# Changes to a nanobody against a Selenomonas immunity protein

The target was an Immunity protein 40 domain-containing protein from Selenomonas, or possibly one domain of it: MDSKAIVPMEMLEKSISLKSIGFNELAWYGKDAIKAIEYLSNNGTLILGGDVYIISEQRIKLTYDSWYYIPTENRTHQENIDAAKEKAISYIQHFIRKNGNDYLYSIIF

The starting nanobody was this: QVQLQESGGGLVQPGGSLRLSCAASGTNISDSYLGWYRQAPGKERELVASIFGYSSTLYAESVEGRFTISRDNVKNTLYLQMNSLKPEDTAMYYCRDKTRASWGQGTQVTVSS

Computed backbone of the complex, before any changes:
Amino acid sequence: MDSKAIVPMEMLEKSISLKSIGFNELAWYGKDAIKAIEYLSNNGTLILGGDVYIISEQRIKLTYDSWYYIPTENRTHQENIDAAKEKAISYIQHFIRKNGNDYLYSIIF
Amino acid sequence: QVQLQESGGGLVQPGGSLRLSCAASGTNISDSYLGWYRQAPGKERELVASIFGYSSTLYAESVEGRFTISRDNVKNTLYLQMNSLKPEDTAMYYCRDKTRASWGQGTQVTVSS
């Protein structure tokens, strides 16, 4: 539910608050988002998706880009966790390659 | 092809309520990540609320406690219950299927005395 409650302090310290755009949520730059996703997935969390933001002119803005994972019944819970992790990391890596490093990623679970 | 049709907008006085609907076709919303967005004149389109999985929701702080996102899987319809409306809520409201990156056409909400 609340990502603040489940990530370790070092990941929380690297987060960027989305409060400036009206959300009580956290986001991370791509490399840190990948580390957070790895931690969460390795500890049994199913990553449902996330939203992408950009910092532009010292402001956080929505990009309307997101990724998602839909768990399937023909996979075990652990298989769904692993597939969701792979989709999230692949999405973020592709986004960085295409658009650069100035983006933030929220993580929904 | 996914089609999203919003309805339920209108003119309402401050403090009033409206219930927006987004009827979906061409997809099963139980398998979708969905959201409501709004755009006031001269502003960027902003996220109002999202619904993920069974019951995971996210609200903009400006609407939390006043707006409720929900869905009816039988009717294949997304809802936004809007209570305690303020002039600042005046905007075109859009339904989005985040899974397919699809938008509805929008429904206007105007809060004015």

Everything here about binding, structures and outcomes alike, was computed rather than measured. Residues are numbered sequentially along each chain, without an antibody scheme.

The site lay across target strands bearing Leu48, Asp51, Tyr68 and Ile108, and loops bearing Phe23, Tyr64, Ile70 and Pro71. The nanobody met it with its three binding loops, CDR1 to CDR3, and with its framework, which covered target Phe23 and Tyr64. Each variant was made from the best nanobody so far, which we will call the template.

Variant 1. We begin with aspartate 31 to asparagine in CDR1, tyrosine 59 to arginine in CDR2 and lysine 98 to threonine in CDR3. The predicted effect was strongly negative. The complex could not be modelled reliably. Asp31 and Tyr59 had only grazed the target, whereas Lys98 had formed a salt bridge with target Asp51, so losing that charge pair was a plausible cause.

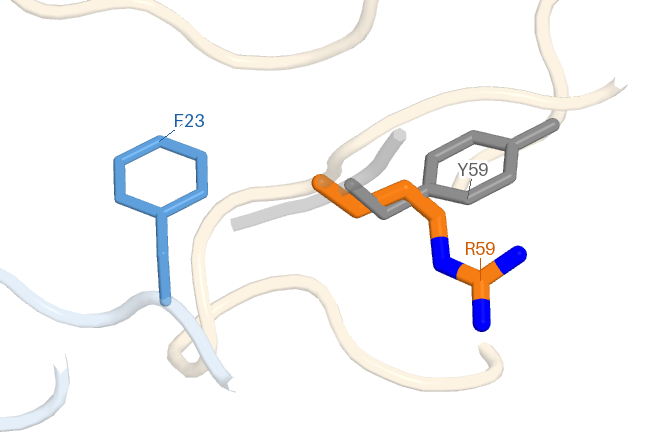
Tyrosine 59 to arginine is laid onto the earlier pose near target Phe23, with the old side chain gray, the new one orange and the target blue. These views use one predicted model apiece and draw its polar contacts as dashes; the text follows the consensus of the predictions, so the two can differ.

Variant 2. Changing tyrosine 33 to tryptophan in CDR1 and phenylalanine 52 to asparagine in CDR2 gave a far poorer predicted binder. Both original rings had rested on target Leu48, and Tyr33 had hydrogen-bonded to its backbone. Extra bulk beside a new polar group may have spoiled that fit, but there was no dependable pose to check.

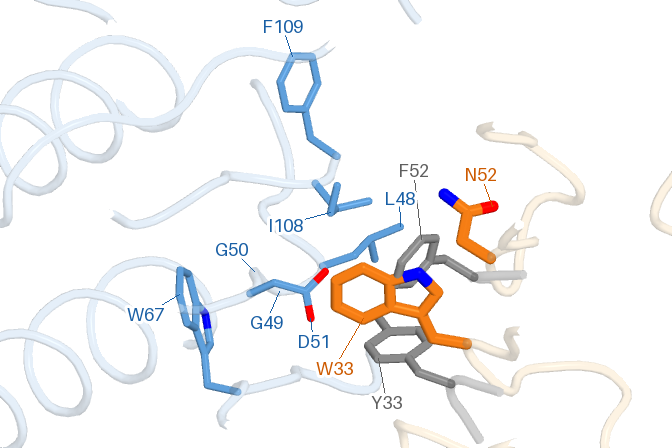
Tyrosine 33 to tryptophan and phenylalanine 52 to asparagine appear with target Leu48, Asp51 and Ile108.

Variant 3. This combined tyrosine 33 to asparagine, phenylalanine 52 to tyrosine and, also in CDR2, leucine 58 to histidine. The predicted effect was negative. Tyr52 and His58 gained hydrogen bonds to target Asp51 and Glu25, respectively, but Asn33 lost target Leu48 and His58 lost target Phe23. The new polar bonds apparently did not repay the lost packing.

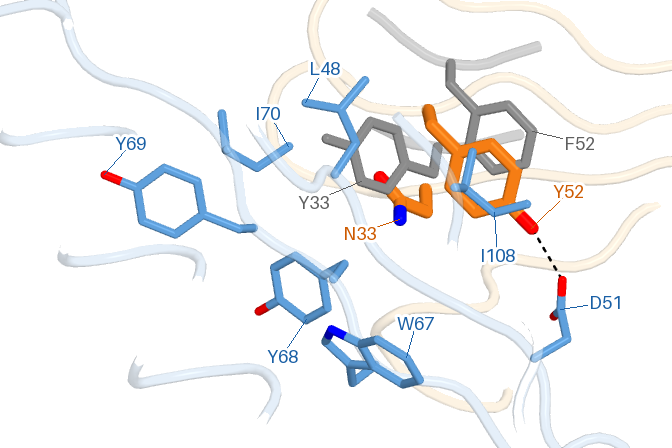
Tyrosine 33 to asparagine and phenylalanine 52 to tyrosine appear with target Leu48, Asp51 and Tyr68.

Variant 4. With aspartate 31 to methionine and phenylalanine 52 to aspartate, predicted binding was much poorer. No trustworthy pose emerged. Phe52 had lain against target Leu48 and Ile108, and a carboxylate would probably be costly to bury on such a hydrophobic patch.

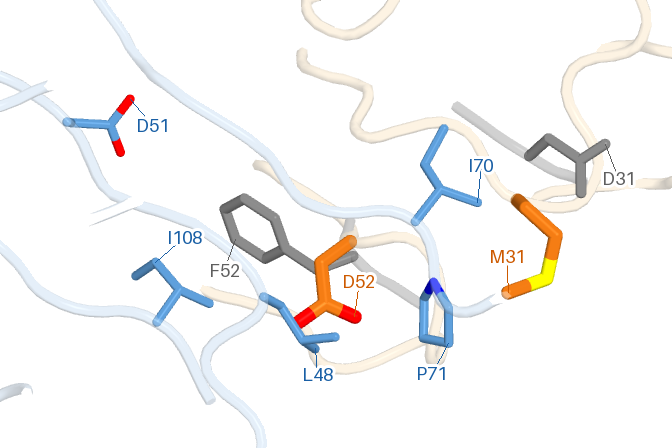
Phenylalanine 52 to aspartate and aspartate 31 to methionine are laid onto the earlier pose near target Leu48, Ile70 and Ile108.

Variant 5. Changing serine 32 to arginine in CDR1 and serine 56 to arginine in CDR2 gave a better predicted binder, which became the template. The serines had made little contact. Arg32 now hydrogen-bonded to target Tyr68, while Arg56 lay against target Leu48 and bonded to the backbone of target Phe109. Framework Glu61 also gained a salt bridge with target Lys19. Longer reach probably helped, though neither arginine was tested alone.

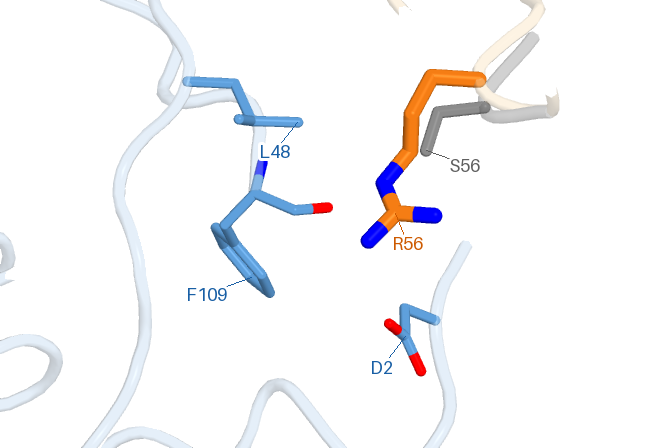
Serine 56 to arginine is shown with target Asp2, Leu48 and Phe109.

Variant 6. Next came aspartate 31 to phenylalanine and lysine 98 to leucine, with a strongly negative predicted effect. In the template, Asp31 had touched target Ile70 and Lys98 had paired with target Asp51. As in variant 1, the nanobody could not be placed with confidence, which again suggested that the salt bridge mattered.

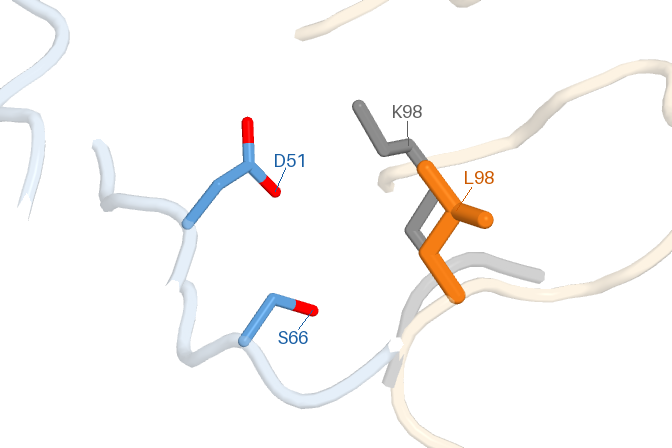
Lysine 98 to leucine is shown with target Asp51 and Ser66.

Variant 7. A single change, leucine 58 to methionine, made a poorer predicted binder. Both side chains lay against target Phe23 and Glu25, so the contacts did not explain the difference. Branched, less flexible leucine may simply have fitted better.

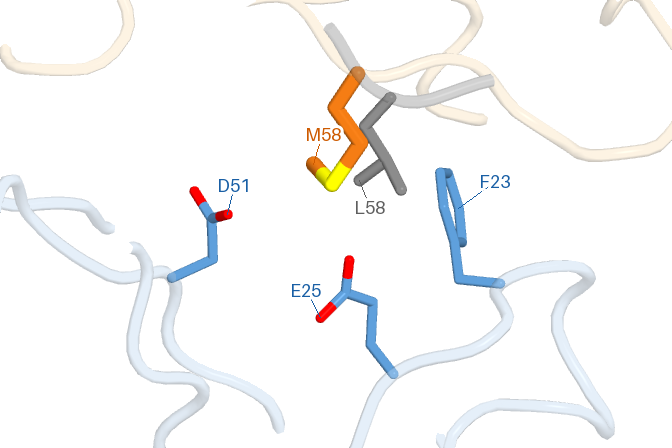
Leucine 58 to methionine appears beside target Phe23, Glu25 and Asp51.

Variant 8. For aspartate 31 to asparagine with tyrosine 33 to arginine, the predicted effect was large and negative. In this template Tyr33 had hydrogen-bonded to target Asp51 and nestled among target Ser66, Tyr68 and Ile108. Arginine might have paired with the aspartate, yet no reliable pose formed, perhaps because its long, charged chain suited the rest of that space badly.

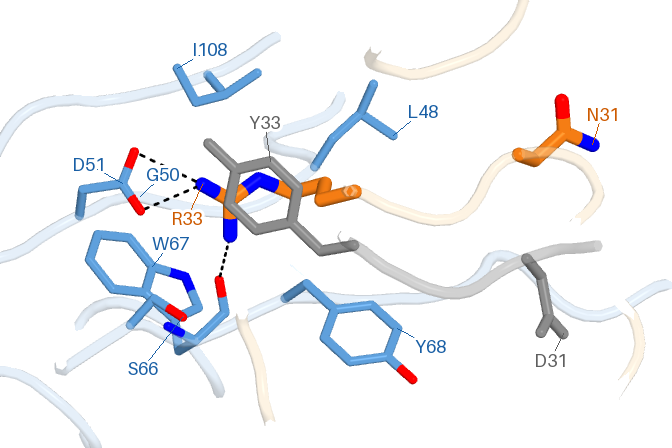
Tyrosine 33 to arginine and aspartate 31 to asparagine appear with target Asp51, Tyr68 and Ile108.

Variant 9. Changing tyrosine 33 to lysine and phenylalanine 52 to arginine produced a far poorer predicted binder. The two rings had together covered target Leu48, Tyr68 and Ile108. The new pose was uncertain, but two positive charges would probably sit badly on that largely nonpolar surface.

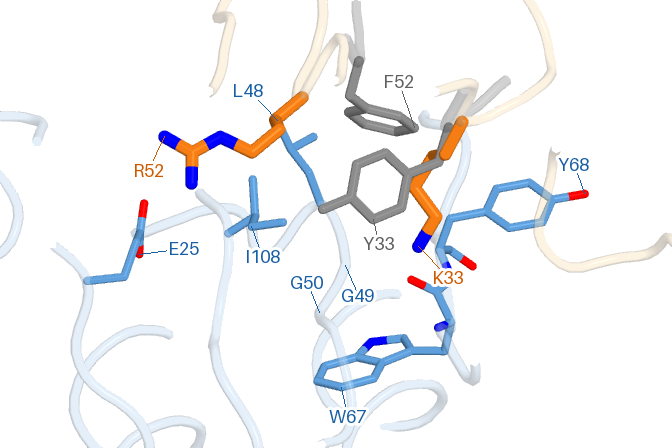
Tyrosine 33 to lysine and phenylalanine 52 to arginine are laid onto the earlier pose near target Leu48, Tyr68 and Ile108.

Variant 10. This carried phenylalanine 52 to methionine, tyrosine 59 to glutamate and, in CDR3, arginine 96 to phenylalanine. The predicted effect was strongly negative. Met52 kept the ring's partners and Glu59 stayed peripheral, but Phe96 could not make arginine's hydrogen bond to the backbone of target Tyr64. That was the clearest loss, though not an isolated one.

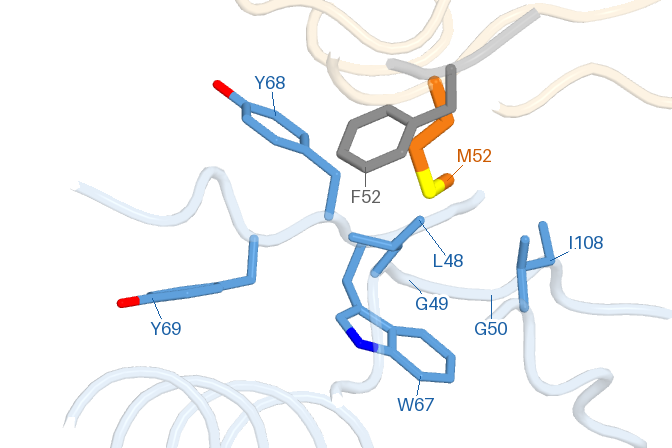
Phenylalanine 52 to methionine is shown with target Leu48, Gly49, Tyr68 and Ile108.

Variant 11. Tyrosine 33 to tryptophan with leucine 58 to isoleucine left predicted binding much poorer. Trp33 still met target Tyr68 and Ile108 but lost the hydrogen bond to target Asp51, while Ile58 traded target Glu25 for Ile108. Both changes kept the general chemistry, so shape seemed to matter at one or both positions.

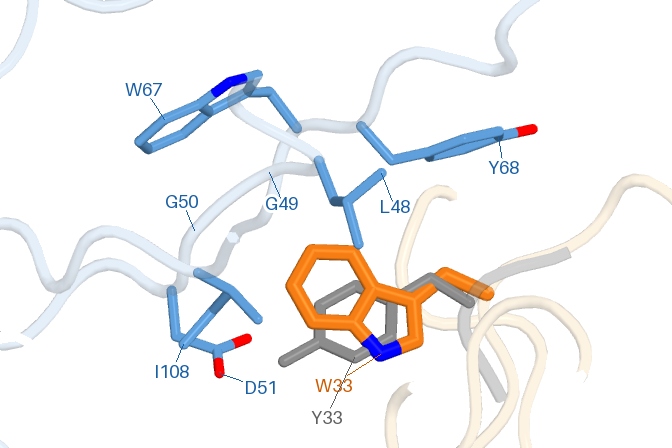
Tyrosine 33 to tryptophan appears with target Asp51, Tyr68 and Ile108.

Variant 12. Three CDR2 neighbours changed together: glycine 53 to alanine, tyrosine 54 to phenylalanine and serine 55 to aspartate. The predicted effect was positive, and this became the template. None of the old residues had made lasting contact. Phe54 now settled against target Leu46, Leu48 and Pro71, Ala53 brushed the same patch, and Asp55 stayed clear. A ring without its hydroxyl plausibly suited these nonpolar partners, although the credit belonged to the set.

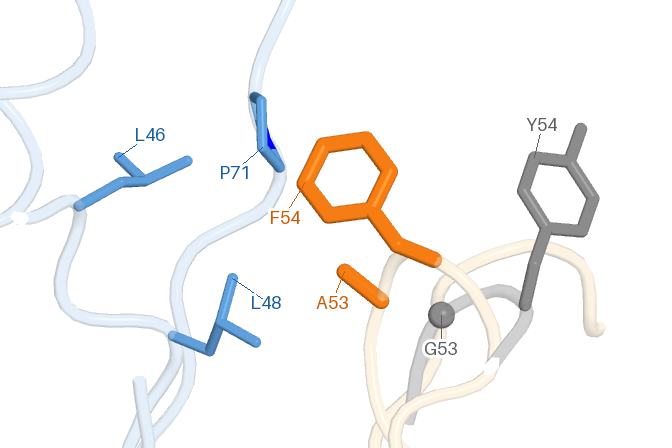
Tyrosine 54 to phenylalanine and glycine 53 to alanine appear with target Leu46, Leu48 and Pro71.

Variant 13. Alanine 53 to phenylalanine, with arginine 96 to lysine and threonine 99 to asparagine in CDR3, gave a poorer predicted binder. Phe53 reached target Ile70 and Pro71, but Phe54 lost target Leu46 and Arg56 lost target Leu48, as if the added ring had displaced its neighbours. Lys96 also gave up the bond to target Tyr64, and Asn99 the contact with target Trp67.

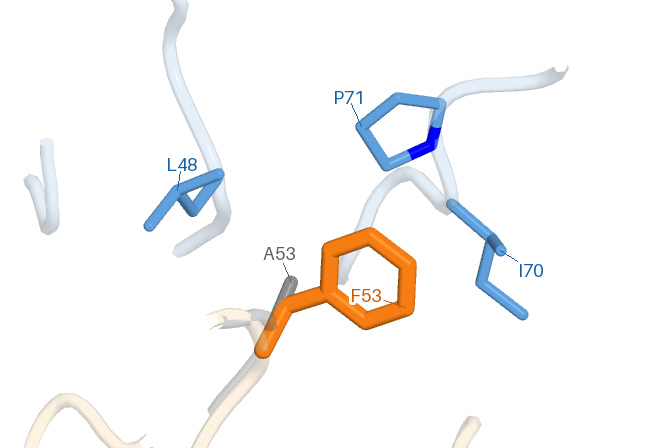
Alanine 53 to phenylalanine is shown with target Leu48, Ile70 and Pro71.

Variant 14. The changes were tyrosine 33 to arginine, phenylalanine 52 to histidine and phenylalanine 54 to serine. Their predicted effect was strongly negative. No credible pose remained, probably because polar side chains had replaced the rings covering target Tyr68, Ile108, Leu46 and Leu48.

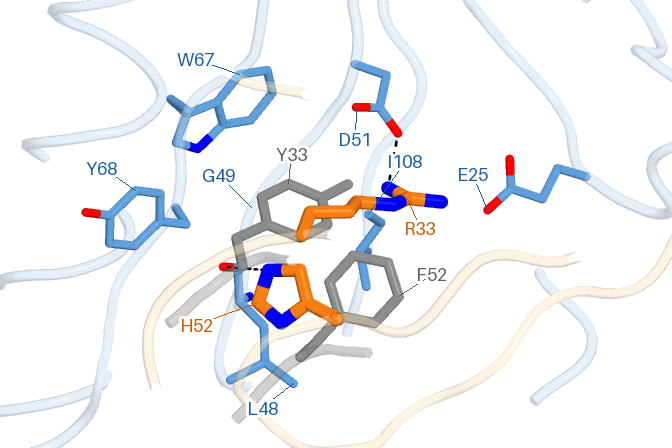
Tyrosine 33 to arginine and phenylalanine 52 to histidine appear with target Asp51, Tyr68 and Ile108.

Variant 15. With arginine 32 to serine, tyrosine 33 to asparagine and tyrosine 59 to asparagine, predicted binding was about the same, and the template stayed. Hydrogen bonds from Arg32 to target Tyr68 and from Tyr33 to target Asp51 disappeared, so neither seemed essential here. Asn33 still touched target Tyr68, position 59 remained marginal, and Phe52 gained target Leu48, perhaps in compensation.

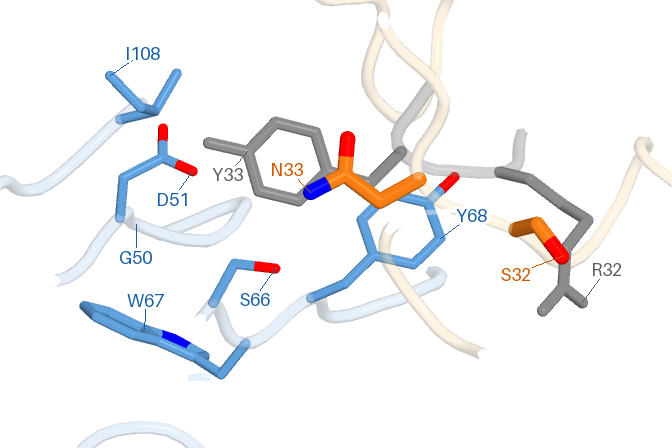
Tyrosine 33 to asparagine and arginine 32 to serine appear with target Asp51, Ser66 and Tyr68.

Variant 16. Alanine 53 to glutamate and tyrosine 59 to arginine had a negative predicted effect. Glu53 made more contact, but it brought a charge against nonpolar target Leu48, Ile70 and Pro71, a likely penalty. Arg59 only skimmed target Phe23, and framework Glu61 lost its salt bridge with target Lys19.

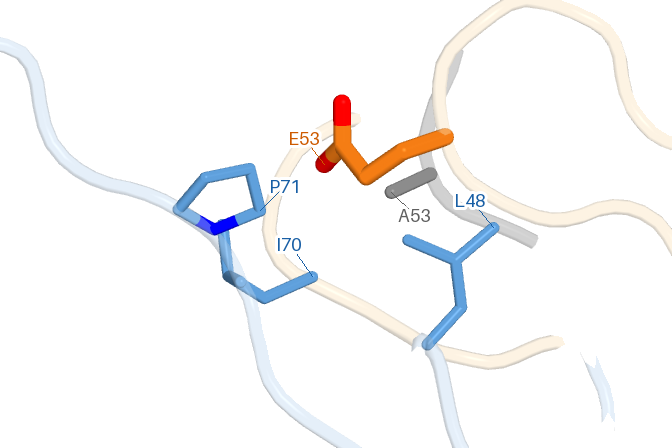
Alanine 53 to glutamate is shown with target Leu48, Ile70 and Pro71.

Variant 17. On its own, aspartate 31 to asparagine was roughly neutral in the prediction and was not kept. Asn31 sat more closely against target Ile70, to no evident benefit. This suggested that the accompanying changes had caused the losses in variants 1 and 8, although their templates differed.

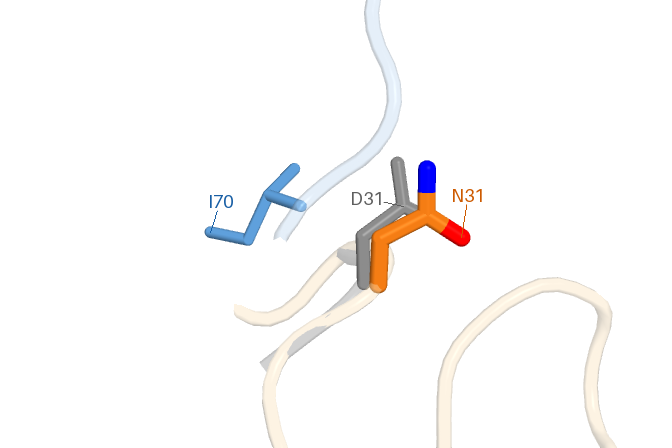
Aspartate 31 to asparagine appears beside target Ile70.

Variant 18. Combining tyrosine 33 to asparagine, leucine 58 to valine and arginine 96 to glutamine made a far poorer predicted binder. Asn33 lost the bond to target Asp51, Val58 traded target Glu25 for Ile108, and Gln96 lost the bond to target Tyr64. Since Asn33 had been tolerated in variant 15, positions 58 and 96 were the likelier causes.

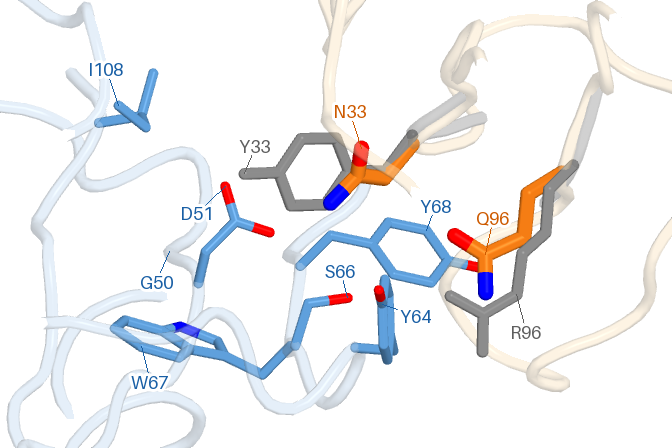
Tyrosine 33 to asparagine and arginine 96 to glutamine appear with target Asp51, Tyr64 and Tyr68.

Variant 19. For phenylalanine 52 to alanine alone, the predicted effect was positive, and the change was kept. The ring had rested on target Ile108, whereas Ala52 touched target Tyr68. Tyr33 now packed against target Asp51 and Ile108, and Ala53 against target Leu48. Removing bulk seemed to let these neighbours settle in, even though Arg32 lost its bond to target Tyr68 and Arg56 its contact with target Leu48.

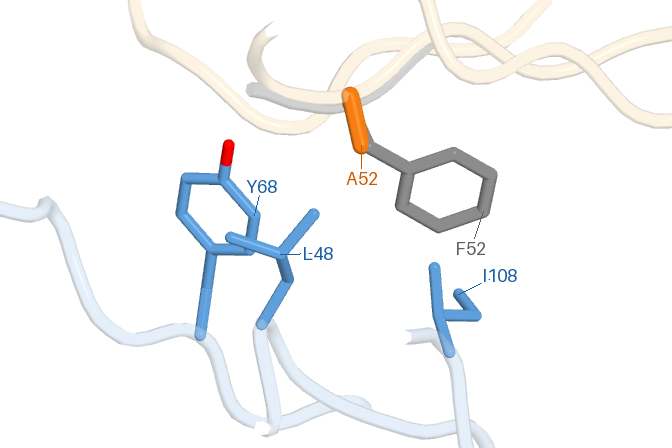
Phenylalanine 52 to alanine is shown with target Leu48, Tyr68 and Ile108.

Variant 19 was the best overall, a far better predicted binder than the start, with a confidently modelled interface. It carried Arg32, Ala52, Ala53, Phe54, Asp55 and Arg56: QVQLQESGGGLVQPGGSLRLSCAASGTNISDRYLGWYRQAPGKERELVASIAAFDRTLYAESVEGRFTISRDNVKNTLYLQMNSLKPEDTAMYYCRDKTRASWGQGTQVTVSS

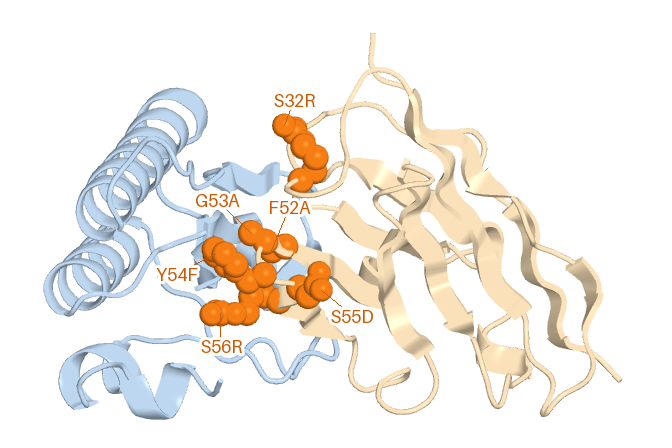
The whole final complex shows the target in pale blue and the binder in pale orange, with side chains that differ from the start as orange spheres.

So what did this target want? At the centre, the predictions favored binder Tyr33 packed among target Ser66, Tyr68 and Ile108, with both Tyr33 and Lys98 engaging target Asp51. In CDR2 they favored small residues at 52 and 53, a nonpolar ring at 54 for target Leu46, Leu48 and Pro71, an arginine at 56 reaching the backbone of target Phe109, and leucine at 58 against target Phe23. Binder Arg96 held the backbone of target Tyr64. The framework, never varied, supplied Tyr37, Arg45 and Trp103 around that tyrosine, Leu47, Ala60 and Glu61 around target Phe23, and Glu44 opposite target Lys61.

The predictions disfavored variants with tryptophan or a positive charge at binder position 33, polar or charged residues at 52, bulk at 53, or replacements for Leu58, Arg96 or Lys98, though most of that evidence came from combined changes. Overall, they favored a close nonpolar fit with a few well-placed polar bonds, even where that meant a smaller side chain.